Designing a Minibinder Against Brachybacterium Shikimate Kinase

How does a small helical protein grip a surface where greasy side chains lie among charged ones? Covering hydrophobic groups usually pays, but stripping water from a charge is costly unless a partner takes its place. That is the problem posed by this site on shikimate kinase from Brachybacterium. Every structure and binding outcome here is predicted by computer rather than measured.

Here is the target: MTGPLAILIGPMAAGKTSVGRALASRLEVPFADLDALIVEADGRSIPEIFAADGENTFRELEAATLARALLEHPGILSLGGGAPMHPASAERLRGGPVIWLDVDEAIAARRLAHGSGRPLLQGEDPMGRWRELARERSPRYRELAALRIDAGHGSPARVARAILGTLQLEPRTRPDQAAHAHQRTQSARPAQPTPLNRPEKETS

And here is our 74-residue starting binder: MSRREELREKLRRMTEDEIWEELVERLGPDMALFIMFAASGAEREDNPALARRGYIEATVAAVLAQDARRRRRR

This is the structural model for those sequences.
């Protein structure tokens, strides 16, 4: 009965849901998305909560839902892009198994325009705001992350494998390596990766 | 015709940029961005019609919730 094995943070279009599902599948643990947990707990969609009750109310509900998930969810947990910004949430995440899925603007734009028929980001307003939020929030992502992963290249499965390889949790192709019970026991709540894989901070 | 359906019909006649500007005016740029990219399902949809439908529905939900809040405060 431990908290999440890994917590995915990062901007919109970083692929947190897809990578999180792939990672959860490979580790044979459940996946949860914090926005979905908020909707489940409240009964309204996030735009409805925000519009009816305002941003502060939504952010407090988001923080309360995160606090509960950190105690109760035993698998992979993905967070909305703003969830780490609440001071209480940042404190609860500090020292935890936080993985920052990083993506640059060009790739995020391509992912968000995919299939929509929307022109490739002619207006500066939406993607300009994406860029501003990513820049504003990146210091917090860097502060909290035990690991930073480039999520802009390759499939969700390839990104999930990169996470496992970096944390030395990747199953081997042989059956005895794929069924390594010690890794599952260590990947309980306190089995956080060592700081050796933490992103370098001097690049900011 | 219901208030919801009237609003849906109005939004169907608007461009995505016009909806964006309306949402920024009503809710600010951060929630407008969330509705455009996350709440509408656009990140997960390869189908433009479904993505646009999700954008309109999320916008309808937000507008109606805001309007109901303003009525209660009177």
């Amino acid at each position: 009965m431990t908290g999440p094995l890994a917590i995915l943070i990062g901007p919109m279009a970083a692929g947190k849901t897809s990578v999180g599902r792939a990672l959860a599948s490979r580790l044979e643990v459940p996946f949860a998305d914090l926005d979905a947990l908020i909707v489940e707990a409240d009964g309204r969609s996030i735009p409805e909560i925000f519009a009816a009750d305002g941003e502060n109310t939504f952010r407090e509900l988001e923080a309360a839902t995160l606090a509960r998930a950190l105690l109760e969810h035993p698998g992979i947990l993905s967070l909305g892009g703003g969830a780490p910004m609440h001071p209480a949430s940042a404190e609860r995440l500090r020292g935890g198994p936080v993985i920052w899925l990083d993506v640059d603007e060009a790739i995020a734009a391509r992912r968000l325009a995919h299939g929509s028929g929307r022109p490739l980001l002619q207006g500066e307003d939406p993607m300009g705001r994406w860029r501003e939020l990513a820049r504003e929030r990146s210091p917090r992502y860097r502060e909290l992350a035990a690991l930073r992963i480039d999520a802009g290249h390759g499939s969700p499965a390839r990104v999930a494998r990169a996470i496992l390889g970096t944390l030395q949790l990747e199953p081997r192709t042989r059956p005895d390596q794929a069924a390594h019970a010690h890794q599952r026991t260590q990947s309980a709540r306190p089995a956080q990766p060592t700081p050796l894989n933490r992103p370098e901070k001097e690049t900011s | 015709m219901s208030r919801r359906e009237e609003l849906r019909e109005k939004l169907r006649r608007m461009t995505e940029d016009e909806i964006w500007e309306e949402l920024v005016e009503r809710l600010g740029p951060d929630m407008a961005l969330f509705i455009m990219f996350a709440a509408s399902g656009a990140e997960r949809e390869d189908n433009p019609a479904l993505a646009r439908r999700g954008y309109i529905e999320a916008t309808v939900a937000a507008v109606l919730a805001q309007d109901a809040r303003r009525r209660r405060r009177r």

In the starting model, the binder's third helix lies against the target, with further contacts from helix 2, helix 4 and a loop. Each step alters the running best and is compared with it.

1. Our calculations indicate that F34W/F37V/A65I strongly disfavors complex formation. In helix 3, binder Phe34 rests on target Met12, Ile46 and Pro47, and binder Phe37 on target Met12 and Leu112. In helix 4, binder Ala65 meets target Glu48 and Ala52. The variant has no reliable placement. Crowding or the loss of a ring could be responsible, but we cannot separate the substitutions.

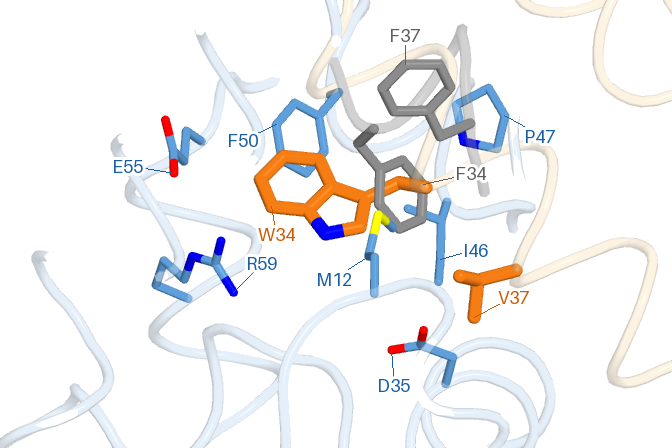
F34W and F37V near target Met12, Ile46 and Pro47, with old side chains gray, new ones orange and target residues blue. Here and below, any dashes link polar atoms that lie close in one sampled model; the text goes by what most predictions agree on, which may be fewer bonds.

2. For P29W/F37Q/R44T, the predicted result is a large loss in binding. Binder Pro29 in helix 3 originally leans on target Arg129, and binder Arg44 in the loop hydrogen-bonds to target Thr17. With both replaced and the binder's Phe37 ring gone too, no convincing complex emerges, and no single cause can be assigned.

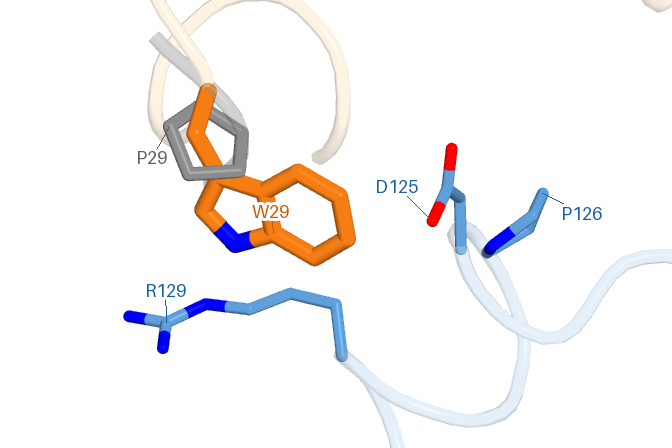
P29W laid onto the earlier pose, beside target Asp125, Pro126 and Arg129.

3. Taken on its own, R69W appears to disfavor binding in the model. Binder Arg69, in helix 4, touches target Ala52 and hydrogen-bonds to its backbone. The variant cannot be placed with confidence, perhaps because a broad, rigid indole fits poorly where a flexible chain lay.

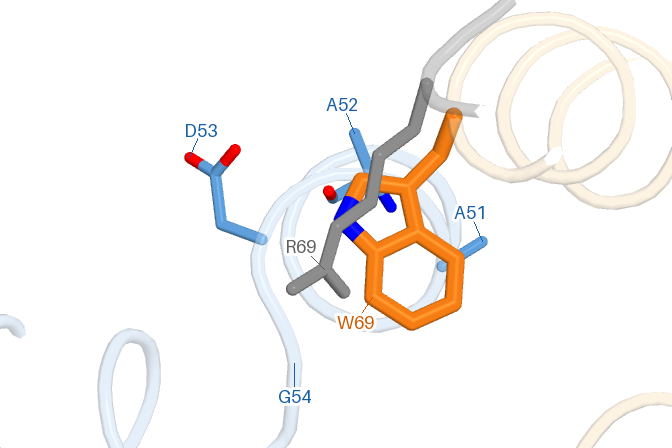
R69W beside target Ala51, Ala52, Asp53 and Gly54.

4. The L27E variant is predicted to bind far less avidly than the running best. Binder Leu27, in helix 2, sits against target Ala51, and the glutamate version finds no dependable pose. A methyl group offers a carboxylate nothing in exchange for its lost water, which plausibly explains the penalty.

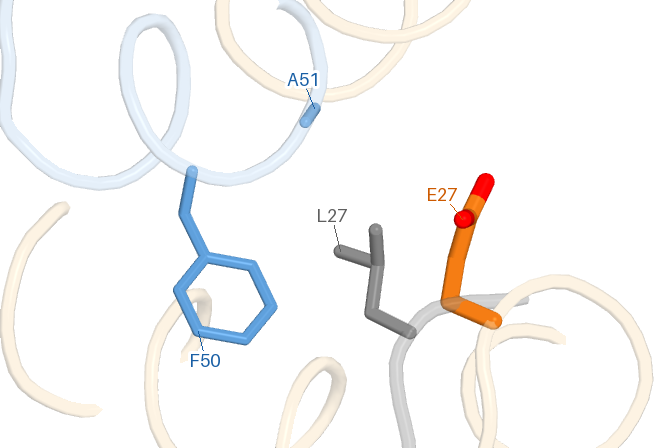
L27E laid onto the earlier pose, near target Phe50 and Ala51.

5. With A58E, predicted engagement of the target wanes. Binder Ala58, in helix 4, only grazes target Pro47, yet replacing it leaves the docking uncertain. There may be little room for a longer, charged side chain. The starting design remains the running best.

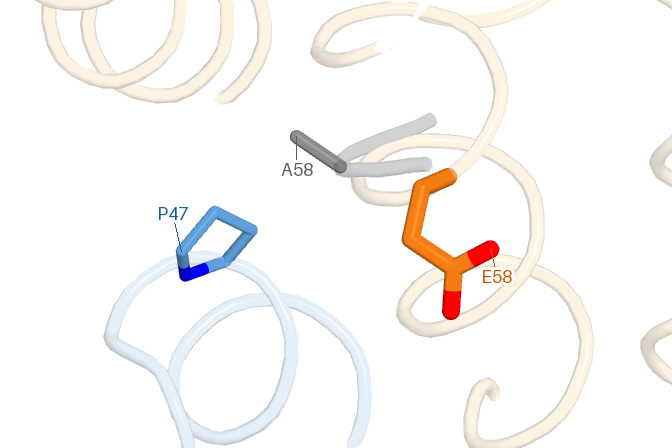
A58E laid onto the earlier pose, next to target Pro47.

6. Our calculations indicate that F34Y favors complex formation. The binder's ring keeps target Ile46 and Pro47, gives up target Met12, and now touches and hydrogen-bonds to target Asp35. Tyrosine seems suited to this boundary, offering a ring to the hydrophobic residues and a hydroxyl to the acid. We carry F34Y forward.

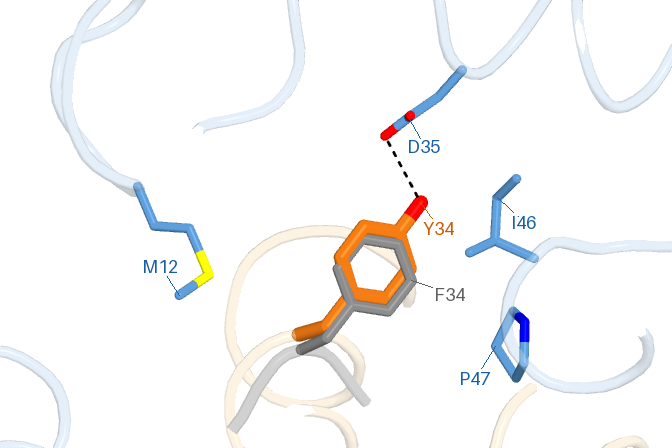
F34Y among target Met12, Asp35, Ile46 and Pro47.

7. For W20F/E45K/A61R, the computed result is a gain in binding over the running best. In helix 2, binder Trp20 lay along target Glu124, Asp125 and Pro126, bonding to the Glu124 backbone; phenylalanine instead meets target Pro126 and Arg129. Binder Lys45 reaches from the loop to target His114, where glutamate had no lasting contact. Binder Arg61, in helix 4, turns simple contact with target Glu48 into a salt bridge. The pose also shifts: binder Asp30 leaves the like-charged target Glu55 and trades its bridge to target Arg129 for bridges to target Arg59 and Arg137, while binder Tyr34 loses its hydrogen bond. Better charge pairing may contribute, but no substitution can claim the credit alone. All three are kept.

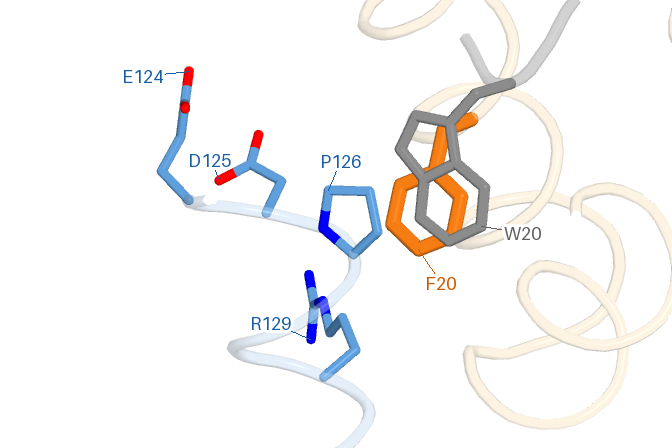
W20F beside target Glu124, Asp125, Pro126 and Arg129.

8. Taken on its own, D30K appears to disfavor modelled binding severely. Binder Asp30, in helix 3, pairs with target Arg59 and Arg137 and touches target Leu133. Lysine would bring a positive charge to those arginines, and repulsion probably explains why no credible pose remains.

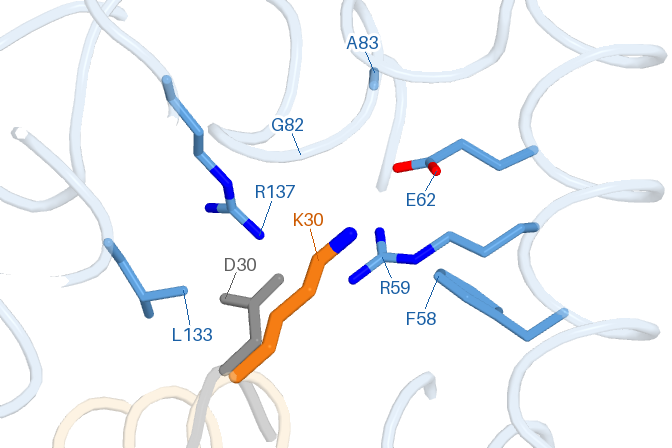
D30K laid onto the earlier pose, near target Arg59, Leu133 and Arg137.

9. The E16H/I35Y/F37L variant is expected to bind much less avidly than the running best. It removes the acid of binder Glu16, in helix 2, which pairs with target Arg118, and enlarges binder Ile35, in helix 3, against target Pro47. It also removes the binder's Phe37 ring from target Met12, Leu112, Ser116 and Pro126. The new contacts cannot be trusted, and any of these changes could be at fault.

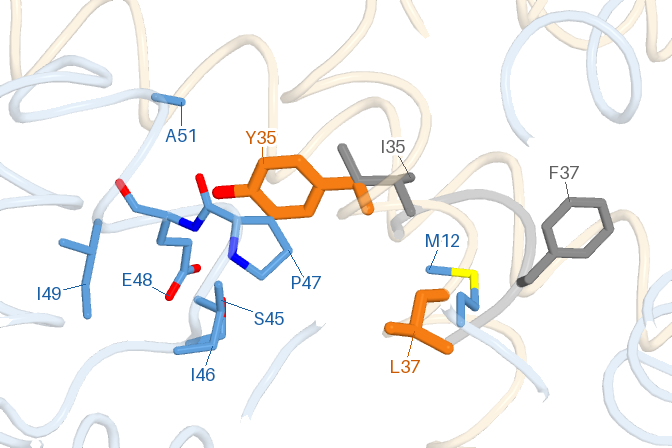
F37L and I35Y laid onto the earlier pose, with target Met12, Ile46, Pro47 and Glu48.

10. With R69I, predicted engagement persists about unchanged. Binder Arg69 now touches target Ala52 and Asp53, whereas isoleucine keeps only Ala52. As the pose shifts, helix 4 gains contact with target Pro47 and Glu48, while binder Ala65 leaves target Ala52 and binder Glu16 loses its salt bridge. Arginine thus seems dispensable here, but without a gain the running best stands.

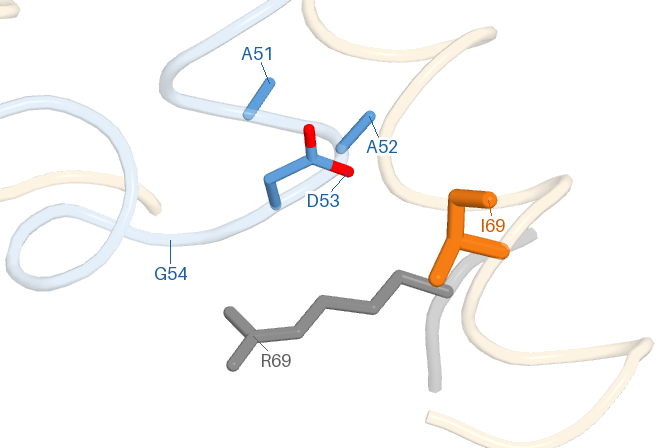
R69I beside target Ala51, Ala52, Asp53 and Gly54.

11. Our calculations indicate that F20W/L33S/F37Q heavily disfavors complex formation. Binder Leu33, in helix 3, nestles among target Met12, Pro126, Arg129 and Trp130. The variant makes both it and binder Phe37 polar, restores the binder's Trp20, and has no well-defined pose. Lost hydrophobic packing is a reasonable inference, although the individual effects are unresolved.

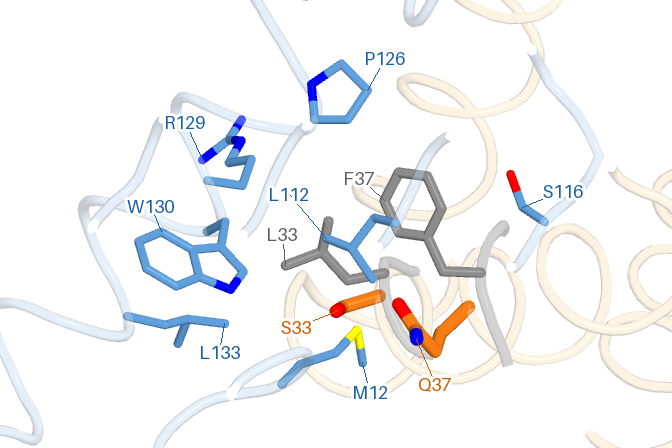
F37Q and L33S laid onto the earlier pose, among target Met12, Leu112, Pro126 and Trp130.

12. For E21D/P29E/Y34E, the predicted result is a steep loss in binding. Binder Glu21, in helix 2, forms a salt bridge with target Arg129, which binder Pro29 also touches, and binder Tyr34 covers target Ile46 and Pro47. No reliable arrangement survives. A shorter acid might miss its partner, and a carboxylate would replace a ring poorly, but neither idea is tested alone.

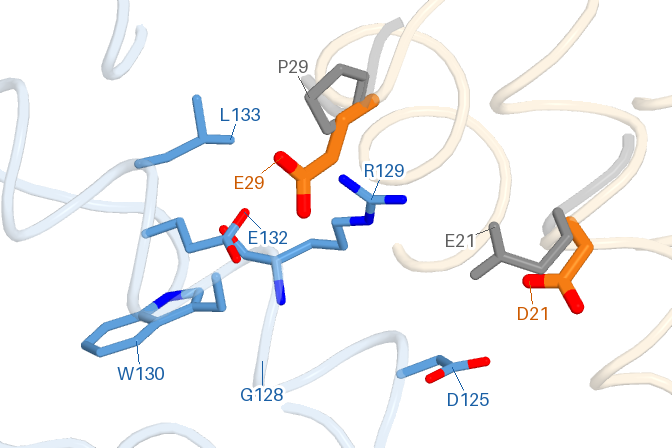
P29E and E21D laid onto the earlier pose, near target Asp125, Arg129 and Glu132.

13. Taken on its own, A51Q appears binding-neutral in the model. The binder's Ala51, in helix 4, just brushes target Ser116 and Arg118. Glutamine rests on that serine and hydrogen-bonds to the backbones of target Gly115 and Gly117. Those bonds may merely replace bonds to water. The substitution is not kept.

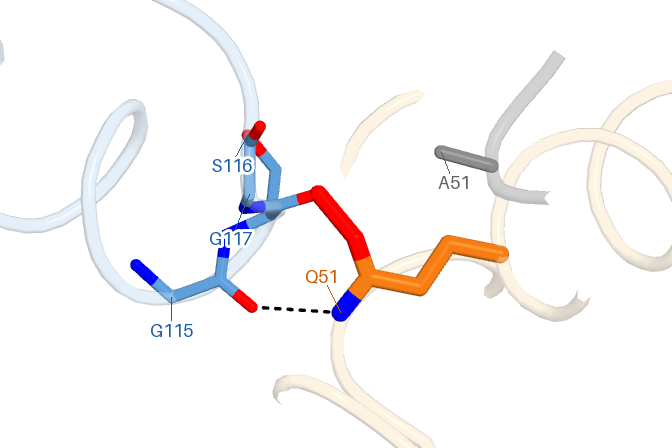
A51Q beside target Gly115, Ser116 and Gly117.

14. The F37Y variant is predicted to bind more avidly than the running best. The binder's ring retains target Met12 and Leu112 and exchanges target Ser116 and Pro126 for target Ala13 and Arg111. Elsewhere, binder Tyr34 regains target Met12, binder Arg69 recovers its backbone bond, and binder Glu16 loses its salt bridge. No hydrogen bond appears for the new hydroxyl, so the benefit may lie in packing. We carry F37Y forward.

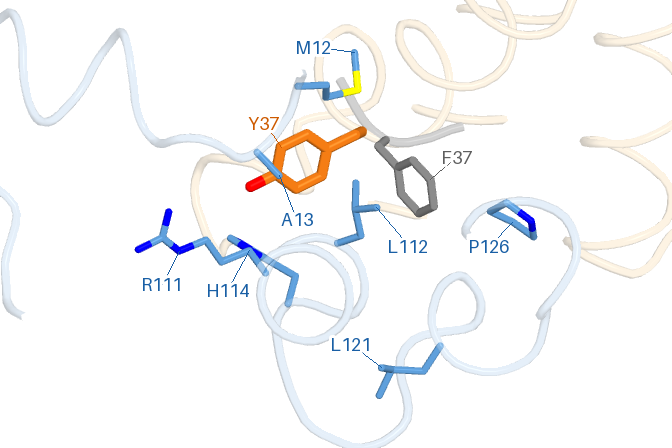
F37Y among target Met12, Ala13, Arg111 and Leu112.

15. With A58E, now made on this newer background, predicted engagement falls sharply. Neither alanine nor glutamate holds a steady target contact here. The pose nevertheless moves, and binder Met36, Tyr37 and Arg61 lose their packing against target Pro126, Arg111 and Glu48, respectively. The effect seems indirect, and the contacts do not explain the movement. Alanine stays.

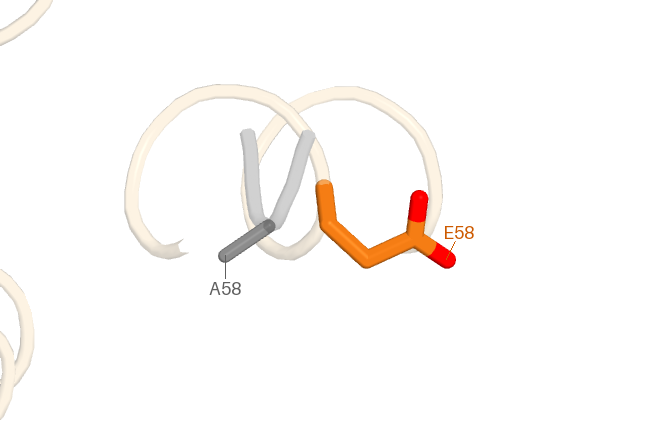
A58E with the old binder laid onto the new pose and no target residue close enough to draw.

The best design overall comes from step 14. It carries W20F/Y34-containing changes from the earlier steps, giving W20F/F34Y/F37Y/E45K/A61R in full, and its predicted binding is far better than that of the start.

Its sequence is: MSRREELREKLRRMTEDEIFEELVERLGPDMALYIMYAASGAERKDNPALARRGYIEATVRAVLAQDARRRRRR

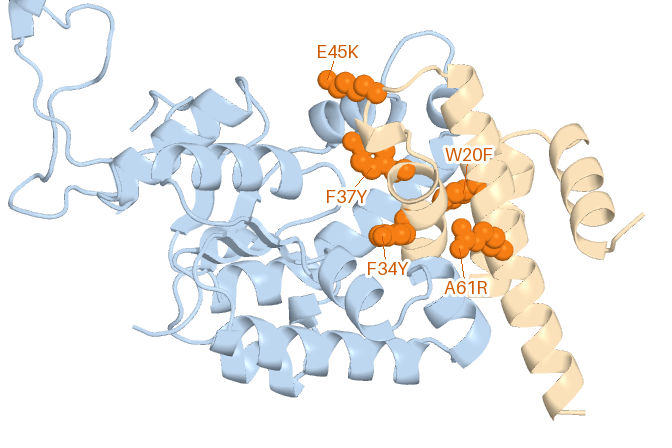
The final complex, with the target pale blue, the binder pale orange and side chains that differ from the start as orange spheres.

So what does this target want? The predictions favor a largely hydrophobic face on binder helix 3: Leu33 against target Met12, Pro126 and Trp130, and Met31 and Ile35 against target Pro47. At binder positions 34 and 37, where nonpolar patches meet polar groups, they prefer tyrosine to phenylalanine, each preference shown by a single substitution. They also favor an acid at binder position 30, facing target Arg59 and Arg137, and a nonpolar residue such as leucine at 27. Binder Phe20, Lys45 and Arg61 are supported only as a set.

The predictions argue against lysine at binder position 30, glutamate at 27 or 58, and tryptophan at 69, although isoleucine is tolerated there. Every variant lacking an aromatic ring at 37 fares far worse, though always alongside other substitutions. Extra hydrogen bonds from position 51 bring no clear gain, so the models favor attending first to the central packing and the charge pairing beside it.